The surface this nanobody covers is mostly helical. It lies on a type III secretion protein from Yersinia, where the first few residues of the chain sit alongside a helical stretch near the far end, mixing hydrophobic side chains with charged ones.

Target sequence: MNLLHKFTALLQRSESKAQRQERILTQLDSRIRQTQRSVQALDDQRKAVTGLLHSLRPQGQGLNRAMLYAVQRKQSALRRRIANIDLEKVQQLTDLKSCEEDRQKAQVQRLKLIHQSDKYKHLQMLERKVHREMAARMEETEIEEIIAWNK

Starting nanobody: QVQLVESGGGLVQAGGSLRLSCAASGSISSFFRMGWYRQAPGKQRELVAVIVSGFLRIYADSVEGRSTISSDNAKNTVYLQLSSLKPEDTAVYYCNALRRSSSSSSSIINYWGQGTQVTVSS

Here is the predicted structure of the unmutated complex.
């Protein structure tokens, strides 16, 4: 007889879908912050290792070949560590960009679902009015039939 | 002031199809709900299909999957395509349209057509 239960079901479904997008956004925000902190930590490590590399040089007078080779091995190890930090940072920045893109998509979808929910709320309000009018009209018809019957 | 005129009814064999038309004498874009009801002899008038806000289509369970409601704003006409017709679809089919009052969105104006007979023979 009326559509109220159908509009209520559509609204509940739309709100549930919007809640799911909200949870996805919360998870993505947390992951974005975690990835940003990892990038900062890599930048701090790179700065420290670079400082060590720049301070490392043959010390003292009368260096022998073994001392010079030892310093050169340490320099090579520090340069490899910087290269590994740079490679990991590229990975983290790629992940960050992917998460930011996913966040943008989820926010657009959440807004669409909120607008759809607003439409269903309006339709619920209108259907309640339609239902009241139909019920009142049926009551009037019942009274008219009773009056006609008693004539 | 707006008149609704149904057409396309008639006698059809079971399993057949019909297309009902409801022509409005004014713009159908002014209606927030437009659709079809039917009334079989001895039964209450029941909803068949509606278009709400010009896009949301809702069907009664009895015709779900075998009916399609559509509109053509240029022709001010709403259509109901019924397929796989059954003897229990036999009824008078009425076009219905709802409009908000121009002076208040809380008031609803209800328009009905005169009906078109659909008879499905077994």
């Amino acid at each position: 007889m009326n559509l109220l239960h159908k509009f209520t079901a559509l609204l509940q479904r739309s709100e549930s879908k919007a809640q799911r997008q909200e949870r996805i956004l919360t998870q993505l925000d947390s992951r974005i912050r975690q990835t940003q902190r990892s990038v900062q930590a890599l930048d701090d490590q790179r700065k420290a290792v670079t400082g060590l590399l720049h301070s490392l040089r043959p010390q003292g007078q009368g260096l022998n070949r073994a001392m010079l080779y030892a310093v050169q091995r340490k320099q090579s190890a520090l340069r490899r560590r910087i290269a590994n930090i740079d490679l990991e940072k590229v990975q983290q920045l790629t992940d960050l960009k992917s998460c930011e893109e996913d966040r943008q998509k989820a926010q657009v979808q959440r807004l669409k679902l909120i607008h759809q929910s607003d439409k269903y709320k309006h339709l619920q309000m209108l259907e309640r009015k339609v239902h009241r009018e139909m019920a009142a009209r049926m009551e009037e018809t019942e009274i008219e039939e009773i009056i006609a019957w008693n004539k | 002031q707006v008149q609704l005129v149904e057409s396309g009814g008639g006698l059809v064999q079971a399993g057949g199809s019909l297309r009902l038309s409801c022509a409005a004498s004014g713009s159908i874009s002014s209606f927030f709900r437009m659709g079809w009801y039917r009334q079989a002899p001895g039964k209450q008038r029941e909803l068949v299909a509606v278009i709400v806000s010009g896009f949301l289509r809702i069907y009664a369970d009895s015709v779900e999957g075998r009916s399609t409601i559509s509109s053509d704003n240029a022709k001010n006409t709403v259509y109901l395509q019924l397929s796989s017709l059954k003897p229990e679809d036999t009824a008078v089919y009425y076009c219905n349209a709802l409009r908000r009052s121009s002076s208040s969105s809380s008031s609803i104006i209800n328009y009905w057509g005169q009906g078109t007979q659909v008879t499905v023979s077994s």

Every structure and binding change described here was computed, and none was measured. Residues are numbered sequentially along each chain, without an antibody numbering scheme. Each variant was built on the current lead, the best design up to that point, and compared with it.

## Variant 1: V50I/S106E

Here's what V50I/S106E did to predicted affinity: it left it about the same. The mutations enlarged a hydrophobic side chain in CDR2 and put a negative charge in CDR3. Neither the starting design nor this variant could be placed reliably on the target, so there were no contacts to interpret. The start remained the current lead.

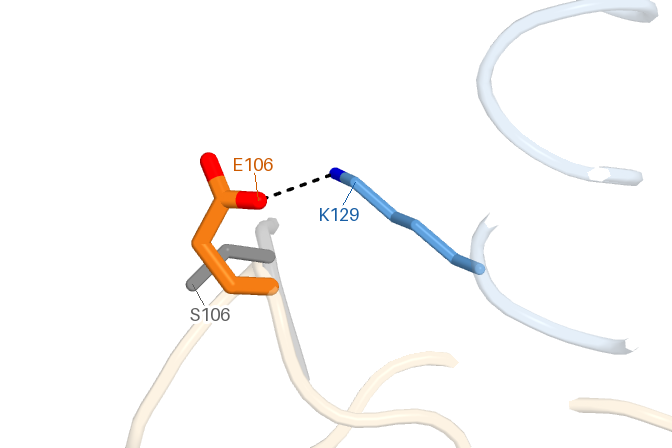
S106E near the target's Lys129, with the old side chain in gray, the new one in orange and target residues in blue. Each close-up shows one of several predicted models, with close polar atoms joined by dashes; the text follows the consensus of the predictions, so the two can differ.

## Variant 2: F32R/R100S

With F32R/R100S, predicted binding went down. The binder traded an aromatic ring in CDR1 for a positive charge and lost an arginine from CDR3. Its position on the target was still uncertain, which left the drop unexplained, and the pair was discarded.

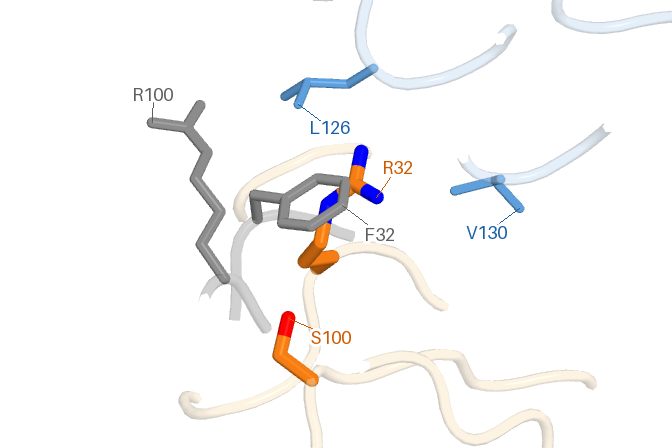
F32R and R100S with the target's Leu126 and Val130.

## Variant 3: F32R/V52L

The modelled effect of F32R/V52L on binding was a reduction. This time the CDR1 arginine came with a longer hydrophobic side chain in CDR2, and again no dependable binding mode emerged. F32R was common to both setbacks, making it a suspect, though it was never tested alone. The start stayed in place.

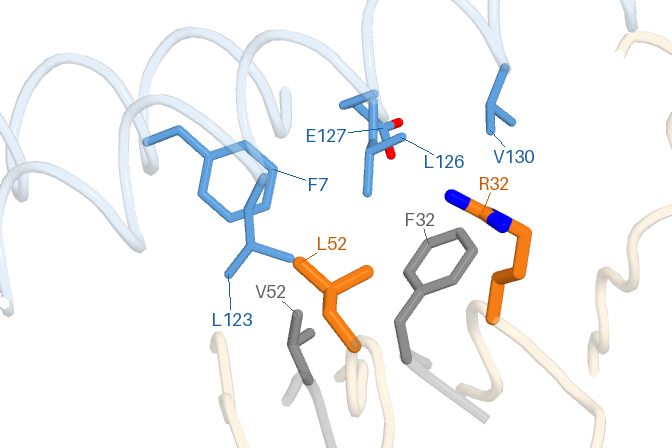
F32R and V52L with the target's Phe7, Leu123, Leu126, Glu127 and Val130.

## Variant 4: I108V/N110D

For I108V/N110D, the computed outcome was strongly positive for binding. These CDR3 mutations gave the first well-defined complex. The binder's Val108 rested against the target's Val130 and Glu133, and its backbone hydrogen-bonded to Arg137. The binder's Asp110 formed a salt bridge with that same arginine, something the neutral asparagine could not have done.

Together they plausibly anchored the loop on the helix, although their shares cannot be separated. This became the current lead.

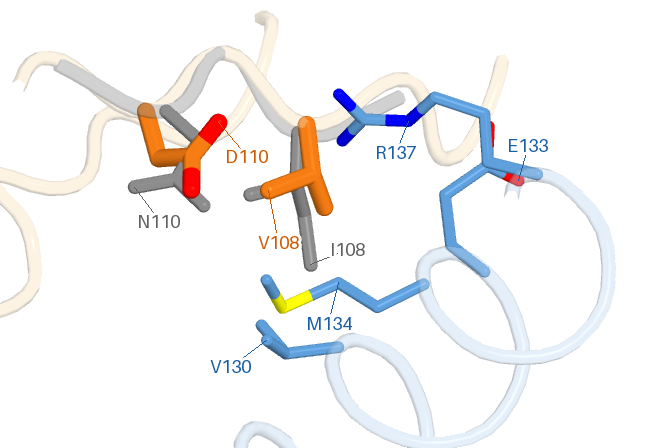
I108V and N110D, with the old binder laid onto the new pose, beside the target's Val130, Glu133, Met134 and Arg137.

## Variant 5: S53P/L56R

S53P/L56R lowered predicted affinity sharply. In the current lead's CDR2, Ser53 only grazed the target's Leu123, but Leu56 nestled against Phe7, Leu10, Tyr120 and Leu123. After the mutations, the binder no longer had a clear place on the target.

A charged arginine is a poor match for such an oily patch, and proline may also have distorted the loop. Neither was kept.

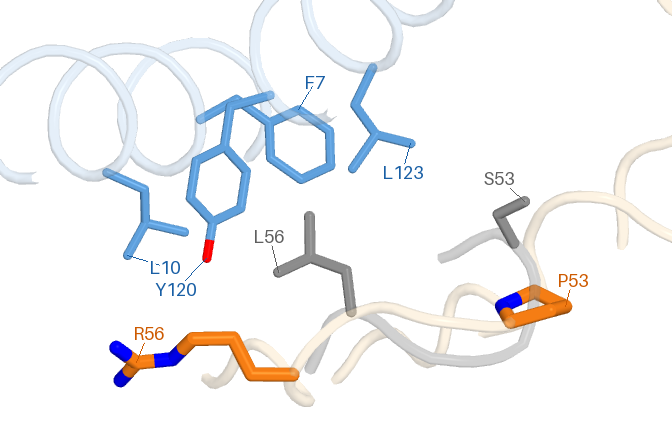
S53P and L56R with the target's Phe7, Leu10, Tyr120 and Leu123.

## Variant 6: R100I/S106R

Predicted binding went up with R100I/S106R. The binder's Arg100 had lain against the target's Leu126 and Val130, with its positive charge close to Lys129. Ile100 kept the hydrophobic contacts and removed that likely repulsion. Further along CDR3, Ser106 had brushed the target's Glu133, whereas Arg106 leaned on Arg137 despite their matching charges.

The binder's Ser107 gained hydrogen bonds to the target's Lys129 and Glu133, while Asp110 lost its salt bridge. The loop seems to have found a better fit overall, and both mutations entered the current lead.

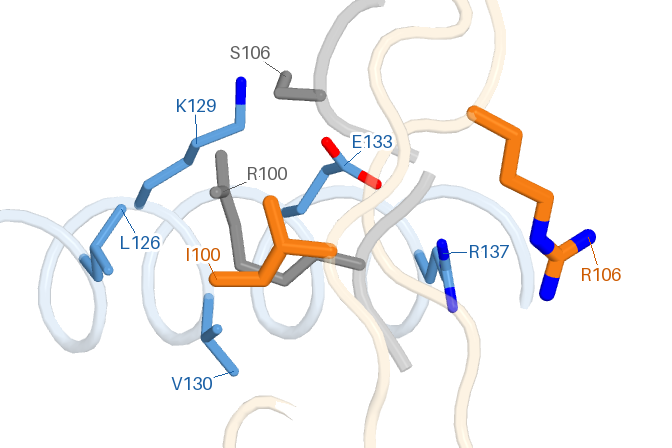
R100I and S106R with the target's Leu126, Lys129, Val130, Glu133 and Arg137.

## Variant 7: F32Y/S104G

The effect of F32Y/S104G on predicted binding was roughly neutral. The binder's Phe32 had sat against the target's Leu126, Glu127 and Val130. Tyrosine stayed on the two hydrophobic residues and exchanged the packing against Glu127 for a hydrogen bond, perhaps an even trade. Binder position 104 had no lasting target contact as either serine or glycine. The current lead was unchanged.

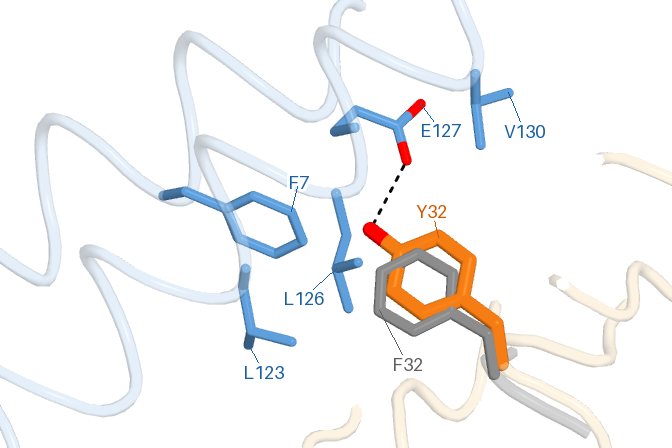
F32Y with the target's Phe7, Leu123, Leu126, Glu127 and Val130.

## Variant 8: F32V/S107N

F32V/S107N came out strongly negative for computed binding. The binder's Val32, much shorter than phenylalanine, no longer held any steady contact. Asn107 touched the target's Lys129 but made none of serine's hydrogen bonds to Lys129 and Glu133.

The losses spread: the binder's Leu47 left the target's Leu3, Ile100 left Val130, and Tyr59 lost a backbone hydrogen bond to Lys6. Asp110 regained its salt bridge, evidently too little to compensate, and the variant was dropped.

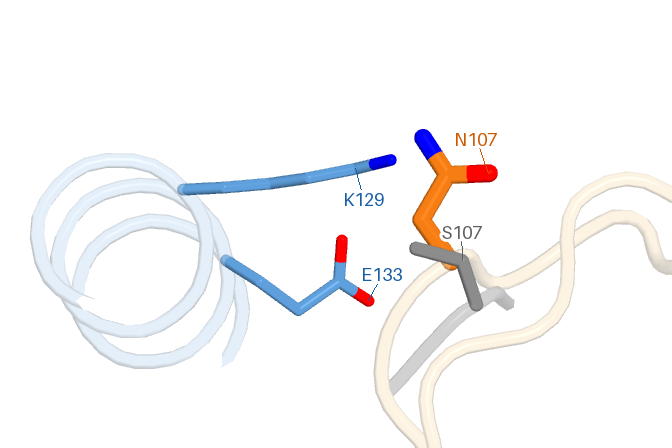
S107N with the target's Lys129 and Glu133.

## Variant 9: S53T/L56R

Here's what S53T/L56R did in the model: it lowered affinity. The binder's Thr53, like serine, only skimmed the target's Leu123. Arg56 lost leucine's contact with the target's Phe7 and only just reached Leu10 and Tyr120.

The binder's Phe55 picked up Phe7 and Leu10, but its Val52 lost Leu123 and its Asp61 lost a salt bridge to Lys6. With so little changed at position 53, the arginine was the likelier cause. Neither mutation was carried forward.

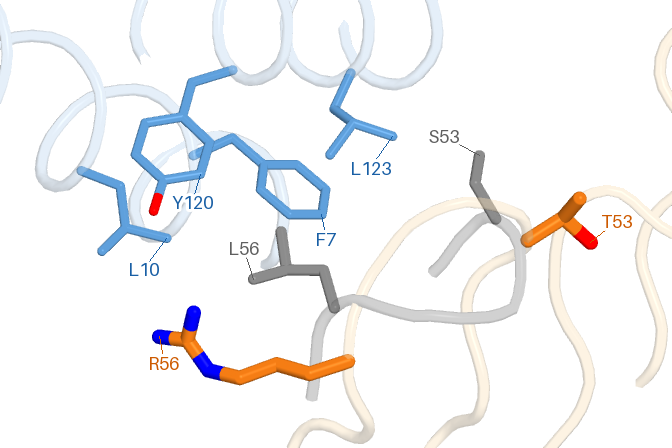
S53T and L56R with the target's Phe7, Leu10, Tyr120 and Leu123.

## Variant 10: V52K/I100L

With V52K/I100L, predicted binding fell steeply. The binder's Val52 had touched both Phe7 and Leu123 on the target, and lysine kept only Leu123 while bringing a charge to a hydrophobic site. Leu100 lost isoleucine's contact with the target's Leu126 and hardly reached Val130, suggesting that branching matters there.

New salt bridges from the binder's Glu64 to Lys6 and Asp110 to Arg137 did not rescue the variant, and it was set aside.

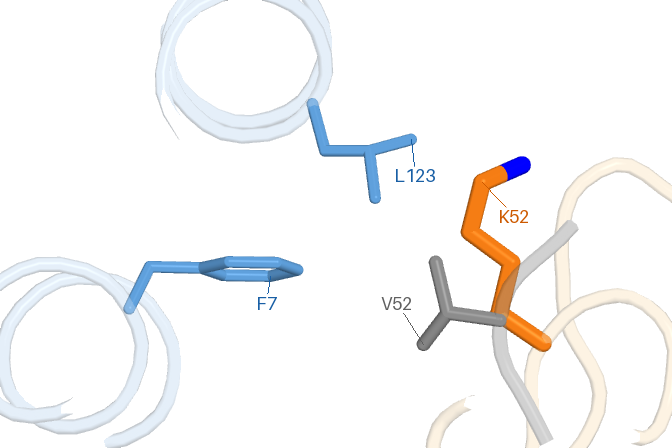
V52K with the target's Phe7 and Leu123.

## Variant 11: F32Y/F55W/I58L

The predicted effect of F32Y/F55W/I58L on binding was an improvement. The binder's Tyr32 kept all of phenylalanine's contacts and added a hydrogen bond to the target's Glu127. In CDR2, Phe55 had made only glancing contact with the target's Lys119 and Leu123, whereas the larger Trp55 settled against both and against Tyr120. Leu58 kept the target's Phe7 but gave up isoleucine's contacts with Leu3 and Lys6, and the binder's Leu56 let go of Tyr120.

Since F32Y had been part of a neutral variant earlier, the broader tryptophan ring is an appealing explanation, though an unproven one. All three mutations joined the current lead.

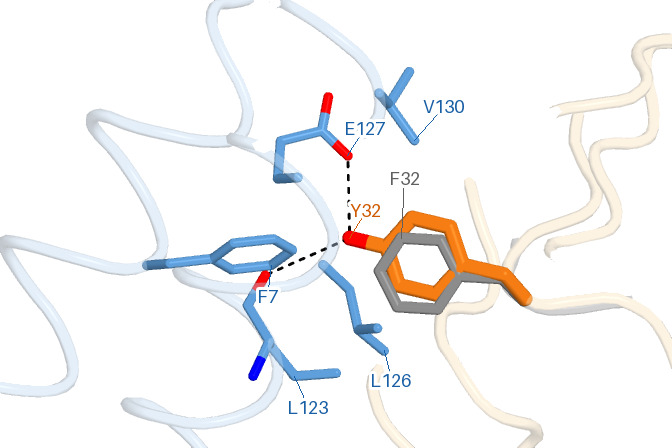
F32Y with the target's Phe7, Leu123, Leu126, Glu127 and Val130.

## Variant 12: Y32M/V52I

The computed result for Y32M/V52I was negative for binding. The binder's Met32 held only the target's Leu126, losing Val130 and both the packing and the hydrogen bond at Glu127. The binder's Ile100 also slipped off Val130. Ile52 touched the same residues as valine, so the missing tyrosine seems the more likely cause. The current lead stood.

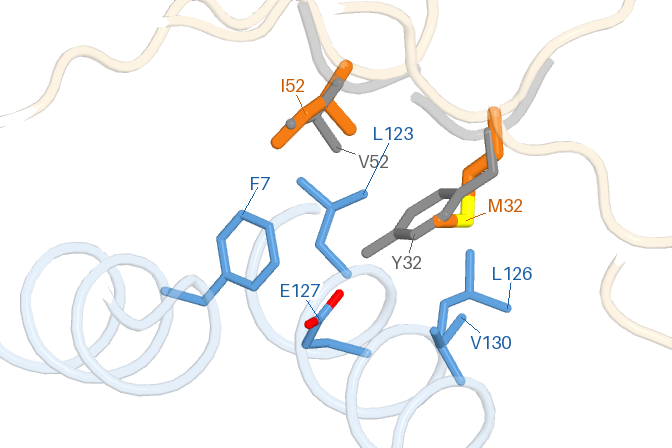
Y32M and V52I with the target's Phe7, Leu123, Leu126, Glu127 and Val130.

## Variant 13: Y32W/Y59P/R106S

Y32W/Y59P/R106S greatly reduced predicted affinity. The binder's Trp32 still hydrogen-bonded to the target's Glu127 and touched Leu126, but it traded Val130 for Leu123. Pro59 made a backbone hydrogen bond to the target's Lys6, which Tyr59 had only grazed. Ser106 gave up arginine's contact with the target's Arg137, and neighboring Ser107 lost its side-chain hydrogen bond to Glu133.

A shifted ring, a looser CDR3 or backbone strain from proline could each have contributed. None of the mutations was retained.

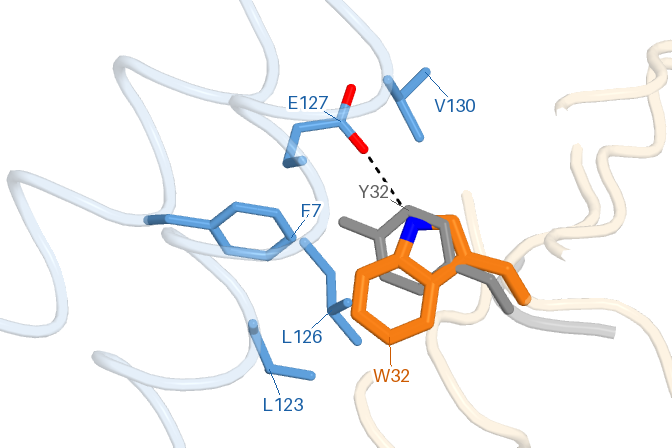
Y32W with the target's Phe7, Leu123, Leu126, Glu127 and Val130.

## Variant 14: V52W/Y59W

Under V52W/Y59W, modelled binding went down. The binder's Trp52 kept valine's contacts, reached the target's Leu3 and Glu127, and hydrogen-bonded to the latter. Trp59 gained a backbone hydrogen bond to the target's Lys6.

Nearby binder residues rearranged, however: Tyr32 left the target's Val130, Arg33 left Leu3, and Leu58 moved from Phe7 to Lys6. The added bulk may have displaced better contacts than it made, and the variant was dropped.

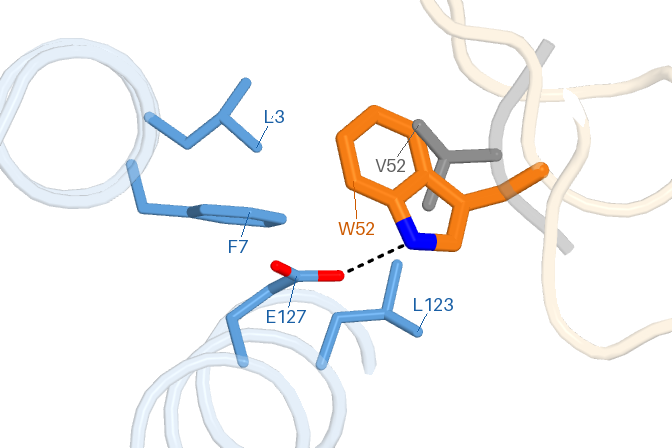
V52W with the target's Leu3, Phe7, Leu123 and Glu127.

## Variant 15: R106K/S107I

The effect of R106K/S107I on predicted binding was about neutral. The binder's Lys106 made no steady contact, and Ile107 lost serine's hydrogen bonds to the target's Lys129 and Glu133. The binder's Val108 also lost a backbone bond to Glu133, while Leu56 regained the target's Tyr120.

Moving a positive charge away from the target's Arg137 may have offset some losses, but the contacts do not fully explain the tie. The current lead was kept.

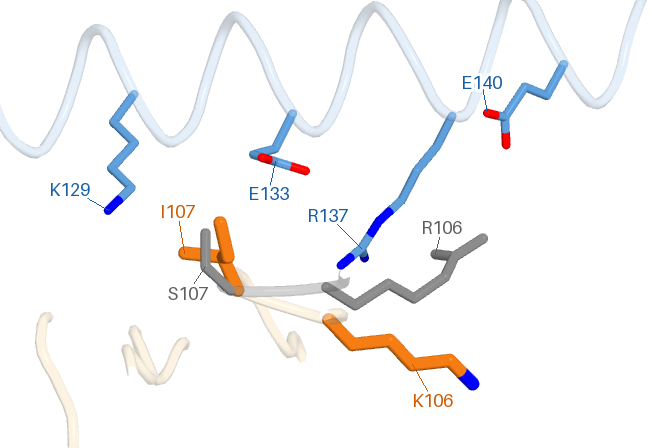
R106K and S107I with the target's Lys129, Glu133, Arg137 and Glu140.

## What this target wants

The best design was variant 11, carrying F32Y/F55W/I58L/R100I/S106R/I108V/N110D. It was predicted to bind far better than the start, with moderate confidence in its interface.

Final nanobody: QVQLVESGGGLVQAGGSLRLSCAASGSISSFYRMGWYRQAPGKQRELVAVIVSGWLRLYADSVEGRSTISSDNAKNTVYLQLSSLKPEDTAVYYCNALRISSSSSRSVIDYWGQGTQVTVSS

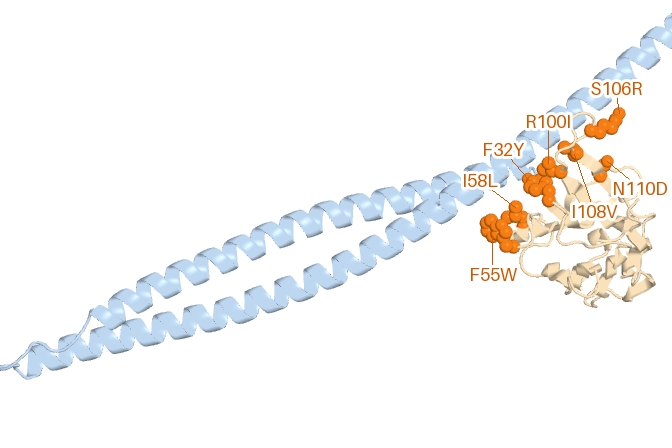
The final complex, with the target in pale blue, the binder in pale orange and the side chains that differ from the start as orange spheres.

Mutations always came in groups, so single-position preferences are inferences. The predictions favor hydrophobic cover for the target's Phe7, Leu10, Tyr120 and Leu123, supplied by the binder's compact Val52, broad Trp55, Leu56 and Leu58. Over the target's Leu126 and Val130, they favor tyrosine or phenylalanine at binder position 32 and isoleucine at 100.

Around that core, the favored design paired the binder's Arg33 with the target's Glu127 and Asp61 with Lys6, while Leu47 covered Met1 and Leu3. In CDR3, Val108 lay against the target's Val130, with backbone hydrogen bonds to Glu133 and Arg137. Ser107's hydrogen bonds appeared dispensable, and Asp110 ended up against the target's Met134 without its salt bridge.

The predictions argue against positive charge at binder positions 52 and 56, anything larger than valine at 52, and non-aromatic residues or tryptophan at 32. New salt bridges and hydrogen bonds repeatedly failed to pay off when hydrophobic contacts were lost with them, so the modelled target rewards a well-fitted core first.